# Recognition of NusB by a Helical Minibinder

NusB is a bacterial transcription antitermination protein that helps RNA polymerase read through termination signals.

Target sequence: MNSAAKSGGTNKAGGKKPGAGSRSLSREFALRALYAQQLSAQDEVEVAAHVREDADFAKANMAYFEALFHGVLTEIADLELKLAPHLDRPVGELSPIERGILLIGAHELANCPDVPYRVAINEAVELAKKYGGTDGHKYVNGVLDKLARLMRPDEFQRKA

Starting binder, 91 residues: MTEEEKERNAKLVERLEKIWEETGKKAPKERFAEPFKLLIKYAKKGIDLEGQKRVLEELIKEMSKNPKLKELVEELKEIKKEVEKLIEEAQ

The site on NusB centers on a helix bearing Arg32, Tyr35, Ala36 and Leu39, with Pro96 and Ile97 nearby. A loop from Ser40 to Gln42 and the helical residues His50 and Glu53 form one flank, and the stretch from Lys130 to Gly133 forms the other. The binder meets this surface with its second helix, its third helix and the loop between them.

All structures and outcomes described here come from calculation, and none has been measured in an assay. Each step mutates the running best, initially the starting binder, and is compared with it.

## Step 1: Pro35 to Gln

Replacing the binder's Pro35 with Gln lowers predicted affinity. Both side chains rest against NusB Tyr35, and the binder's Glu58 even gains a hydrogen bond to that tyrosine. The contacts do not explain the loss, though a compact, nonpolar proline may suit the aromatic ring better than a flexible amide. Pro35 stays.

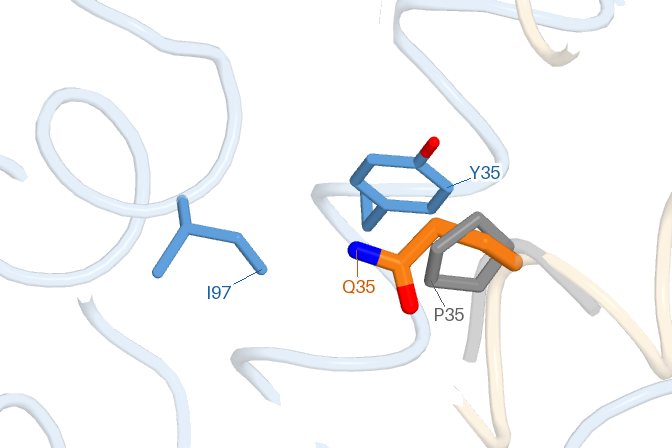
Binder Pro35 to Gln near NusB Tyr35 and Ile97, with the old side chain gray, the new one orange and target residues blue. Throughout, dashed lines are the polar contacts of just the one model drawn; some don't hold up in repeat predictions, and the text doesn't count them.

## Step 2: Glu58 to Leu

With Leu in place of Glu58 in the third helix, predicted binding is much weaker. Leucine keeps glutamate's contacts with NusB Leu39 and Pro96 and adds Tyr35. However, the binder's Leu38 trades Tyr35 for Leu39, while its Lys41 and Asp48 lose their packing against the target's His50 and Ser40, respectively. A local hydrophobic gain appears to unsettle the wider interface, and Glu58 is retained.

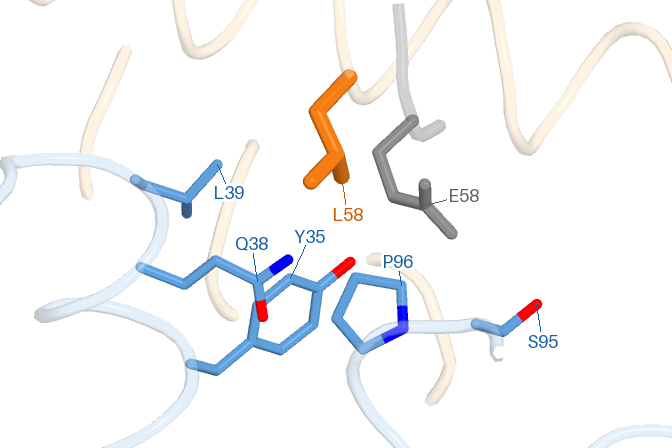
Binder Glu58 to Leu beside NusB Tyr35, Leu39 and Pro96.

## Step 3: Lys41 to Leu

Predicted affinity rises when Lys41, in the second helix, becomes Leu. The lysine lies against NusB His50, hydrogen bonds to it and forms a salt bridge with Glu53. Leucine keeps only the packing, while the binder's Glu34 gains contact with target Ile97 and its Asp48 gains a hydrogen bond to Ser40. Exposed polar pairs compete with water, so a nonpolar cover for the histidine ring may be worth more. This variant becomes the running best.

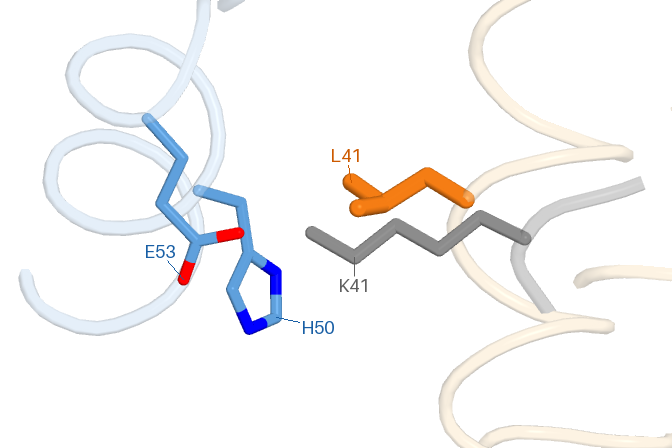
Binder Lys41 to Leu beside NusB His50 and Glu53.

## Step 4: Glu34 to Arg and Leu38 to Tyr

Changing Glu34 to Arg and Leu38 to Tyr is strongly disfavored by the calculation, which finds no reliable placement for the binder. In the running best, Glu34 forms a salt bridge with NusB Arg32 and touches Tyr35, Ile97 and Tyr131, while Leu38 fits against Tyr35 and Ala36. Charge repulsion from arginine and crowding from tyrosine are both plausible, but their effects cannot be separated. Neither mutation is kept.

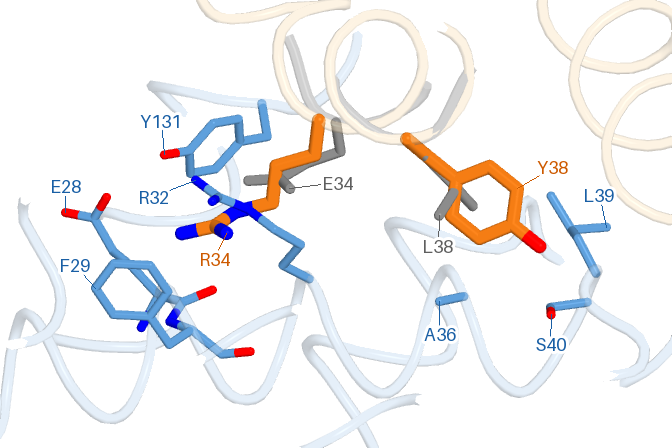
Binder Glu34 to Arg and Leu38 to Tyr, overlaid on the earlier pose near NusB Arg32, Ala36, Leu39 and Tyr131.

## Step 5: Arg54 to Lys

Substituting Lys for Arg54 in the third helix decreases predicted affinity. Either side chain leans on NusB Leu39 and carries a positive charge, so the contacts offer no clear cause. Arginine's greater reach and flat guanidinium group may fit this edge better, and it remains in place.

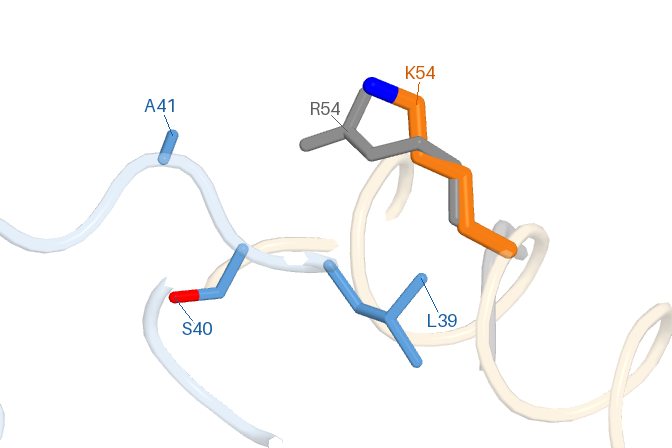
Binder Arg54 to Lys near NusB Leu39, Ser40 and Ala41.

## Step 6: Asp48 to Ser

When Asp48 in the binder's loop becomes Ser, predicted affinity falls sharply. Aspartate nestles against NusB Ala41 and hydrogen bonds to its backbone and to Ser40. Serine loses these interactions and touches Gln42 instead. Across the interface, the binder's Arg31 also loses its hydrogen bond to the backbone of target Tyr131. The carboxylate seems to anchor the loop and help orient the whole binder, and Asp48 stays.

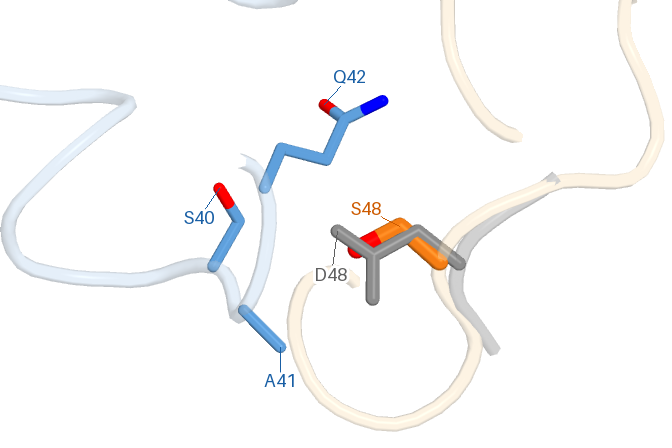
Binder Asp48 to Ser beside NusB Ser40, Ala41 and Gln42.

## Step 7: Arg31 to Lys and Leu41 to Val

The combination of Arg31 to Lys and Leu41 to Val gives far lower predicted affinity. Arg31, in the second helix, hydrogen bonds to the backbone of NusB Tyr131 and Gly132 and lies over Gly132 and Gly133, whereas lysine only grazes this stretch. The shorter valine keeps no consistent contact with target His50. Either loss could matter, and a new contact between binder Val55 and target Tyr35 does not compensate. Both mutations are dropped.

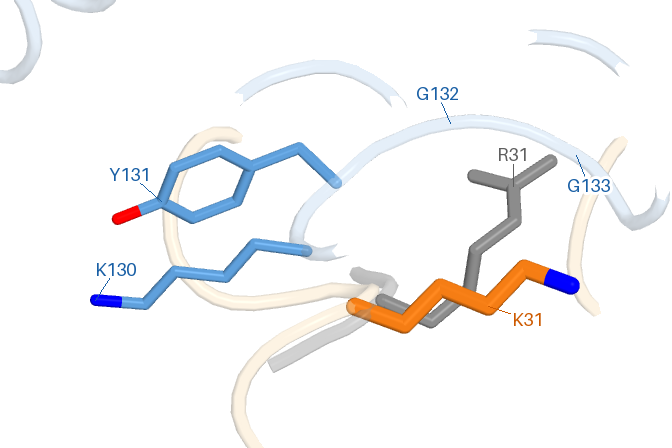
Binder Arg31 to Lys beside NusB Lys130, Tyr131, Gly132 and Gly133.

## Step 8: Glu34 to Trp and Asp48 to Thr

Predicted binding weakens greatly with Glu34 changed to Trp and Asp48 to Thr. Tryptophan reaches NusB Glu28 and Leu31 but gives up Tyr35 and the salt bridge to Arg32. Threonine merely brushes target Ser40, without aspartate's hydrogen bonds, and the binder's Arg31 slips off Gly133. Given step 6, losing Asp48 could be enough to explain the result, so tryptophan's own effect is uncertain. The running best is unchanged.

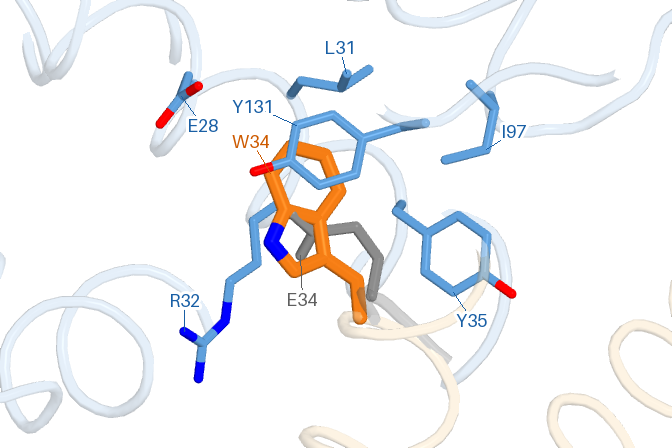
Binder Glu34 to Trp among NusB Glu28, Leu31, Arg32, Tyr35, Ile97 and Tyr131.

## Step 9: Glu34 to Gly and Glu58 to Tyr

Mutating Glu34 to Gly and Glu58 to Tyr makes predicted affinity much lower, and the binder adopts a different pose. Glycine forms a backbone hydrogen bond with NusB Tyr131, but all of glutamate's side-chain contacts vanish. Tyrosine at 58 touches target Leu39 as well as Pro96. The emptied space, glycine's poor helix propensity or the added ring could each promote the shift. Neither change is carried forward.

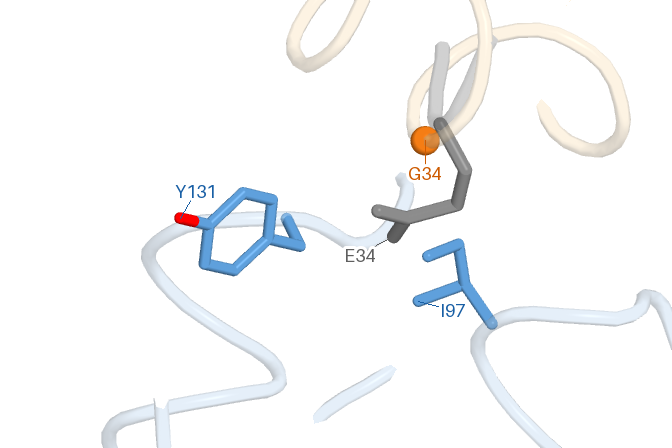
Binder Glu34 to Gly near NusB Ile97 and Tyr131, with the old binder superimposed on the new pose.

## Step 10: Leu41 to Met and Asp48 to Gln

A large fall in predicted affinity follows Leu41 to Met together with Asp48 to Gln. Methionine still covers NusB His50, but glutamine moves to Gln42 and loses the bonds to Ser40 and Ala41. The binder's Tyr42 gains a hydrogen bond to target Gln42, and its Val55 reaches Tyr35. The resemblance to step 6 points toward position 48, although methionine is not tested alone. Both are set aside.

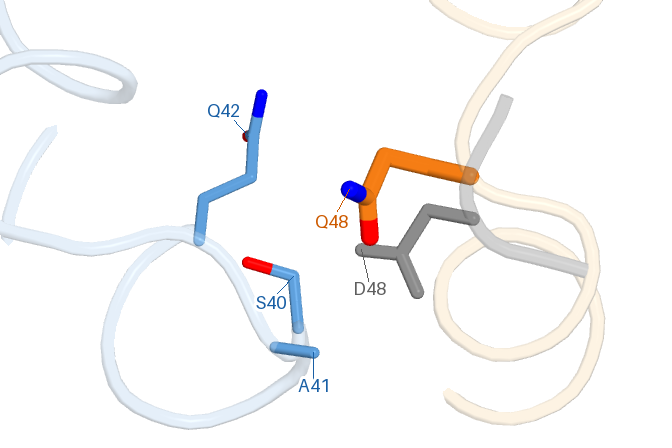
Binder Asp48 to Gln beside NusB Ser40, Ala41 and Gln42.

## Step 11: Ile47 to Leu

Exchanging the loop residue Ile47 for Leu is heavily disfavored by the calculation. Isoleucine has only glancing contact with NusB Gln42 and His50, and leucine with Gln42 alone. So small a difference does not account for the outcome. The β-branched isoleucine may help shape the loop that presents Asp48, and it is retained.

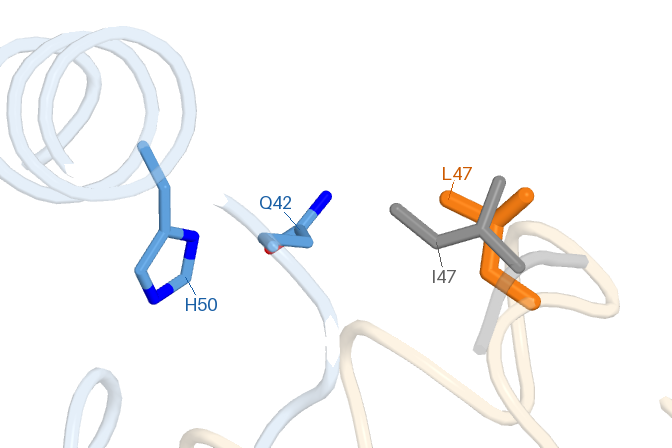
Binder Ile47 to Leu near NusB Gln42 and His50.

## Step 12: Arg31 to Leu and Asp48 to Phe

With Arg31 changed to Leu and Asp48 to Phe, predicted binding is far weaker and the binder's position becomes uncertain. The original residues hydrogen bond to NusB's backbone on opposite flanks, at Tyr131 and Gly132 on one side and Ala41 on the other. Neither nonpolar side chain can make such bonds, so two anchors are probably removed at once. The pair is discarded.

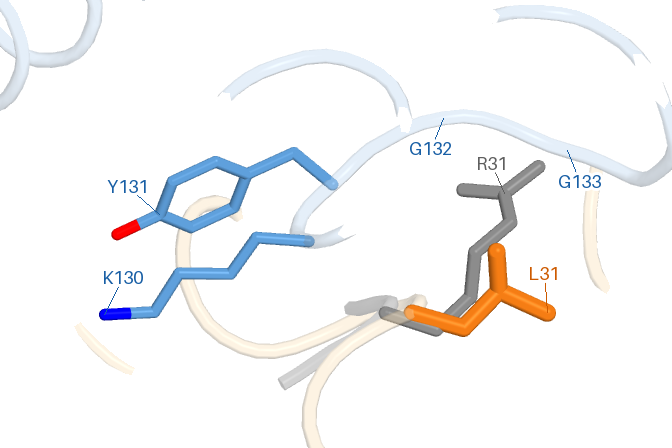
Binder Arg31 to Leu with NusB Lys130, Tyr131, Gly132 and Gly133.

## Step 13: Glu30 to Tyr and Lys45 to Gln

Predicted affinity decreases steeply for Glu30 to Tyr combined with Lys45 to Gln, and no dependable pose emerges. At one end of the second helix, Glu30 lies against NusB Lys130. At the other, Lys45 rests on His50 and forms a salt bridge with Glu53. Each mutation removes a charge that complements the target, but which matters more is unresolved. Both original residues stay.

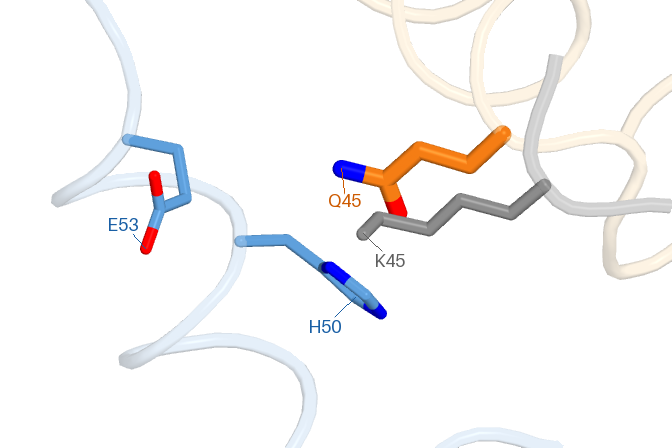
Binder Lys45 to Gln with NusB His50 and Glu53.

## Step 14: Arg54 to Asp

Converting the binder's Arg54 to Asp yields weaker predicted binding. The short aspartate scarcely reaches NusB Leu39. Binder Glu58 picks up contact with that leucine, but Asp48 loses its hydrogen bond to target Ser40. Since lysine is also disfavored, arginine's length and shape seem to matter beyond its charge. Arg54 is kept.

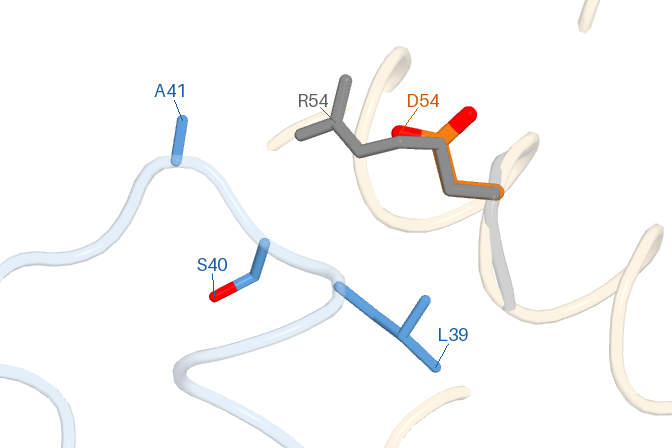
Binder Arg54 to Asp near NusB Leu39, Ser40 and Ala41.

## Step 15: Lys37 to Val

Replacing Lys37 in the second helix with Val leaves predicted affinity essentially unchanged. Lysine holds a positive charge close to NusB Arg32, whereas valine packs against that arginine. Relieving the repulsion is evidently not enough in this setting, and the mutation is not adopted.

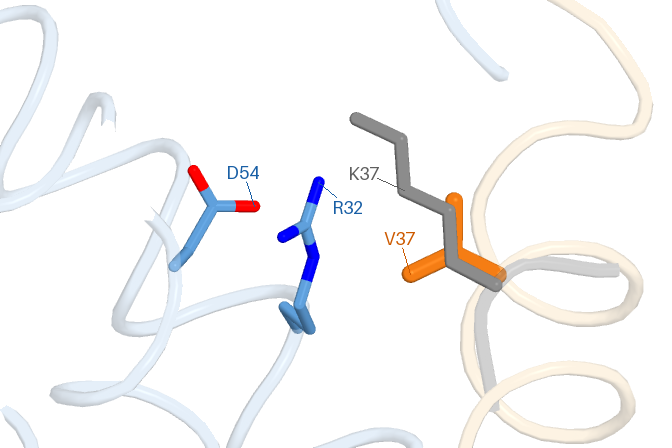
Binder Lys37 to Val near NusB Arg32 and Asp54.

## Step 16: Glu34 to Ile and Lys37 to Ile

Predicted affinity is higher when Glu34 and Lys37 both become Ile. Ile34 gives up the salt bridge but keeps the packing against NusB Arg32, Tyr35, Ile97 and Tyr131, and adds Leu31. Ile37 lies along target Arg32, replacing a like charge. Binder Val55 gains contact with Tyr35, while Asp48 loses its hydrogen bond to Ser40.

The two mutations may cooperate: one fills a largely hydrophobic patch, and the other removes a positive charge that would be left unbalanced without Glu34. Neither is tested alone, so the gain belongs to the pair, and both are kept.

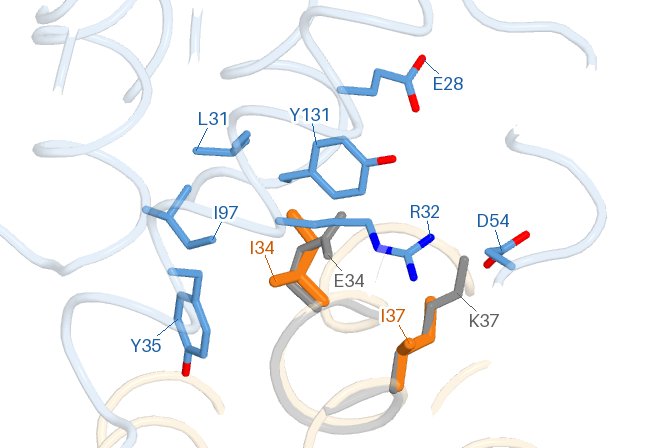
Binder Glu34 to Ile and Lys37 to Ile among NusB Leu31, Arg32, Tyr35, Ile97 and Tyr131.

## The final design

The best design overall carries Glu34 to Ile, Lys37 to Ile and Lys41 to Leu. Its predicted binding is much stronger than that of the starting binder, and its interface is modelled with confidence.

Final sequence: MTEEEKERNAKLVERLEKIWEETGKKAPKERFAIPFILLILYAKKGIDLEGQKRVLEELIKEMSKNPKLKELVEELKEIKKEVEKLIEEAQ

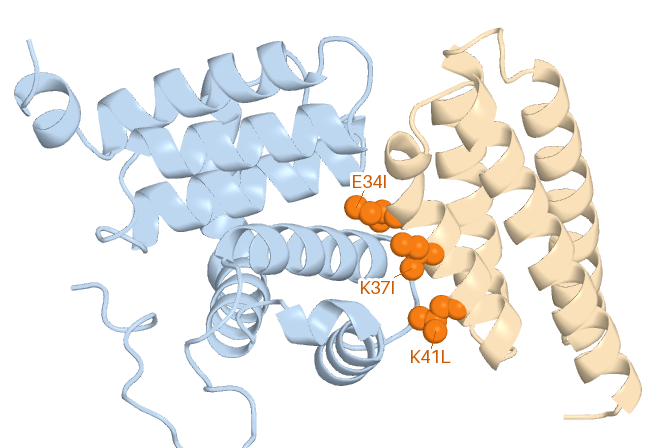
The final complex, with NusB pale blue, the binder pale orange and the side chains that differ from the start as orange spheres.

## What NusB wants from a binder

The predictions favor medium-sized aliphatic side chains along the binder's second helix. Ile34 and Ile37 together cover NusB Arg32 and its hydrophobic neighbors, and Leu41 covers His50. Binder Pro35, Leu38 and Val55 complete the packing around target Tyr35.

Around this center, the predictions favor specific polar groups. Binder Asp48 bonds to the backbone of NusB Ala41, with Ile47 beside it in the loop, and Arg54 reaches target Leu39. Glu58 is preferred to leucine beside target Pro96. Binder Arg31 at the backbone of Gly132, Glu30 against Lys130 and Lys45 opposite Glu53 also appear worth preserving, though that evidence comes only from paired mutations.

The calculations argue against replacing Asp48, shortening Arg54, or assuming that swaps such as Ile47 to Leu are harmless. Arg, Trp and Gly at position 34 appear only in strongly disfavored pairs and warrant caution. Added hydrophobic contact is favored where it leaves the backbone anchors on both flanks engaged.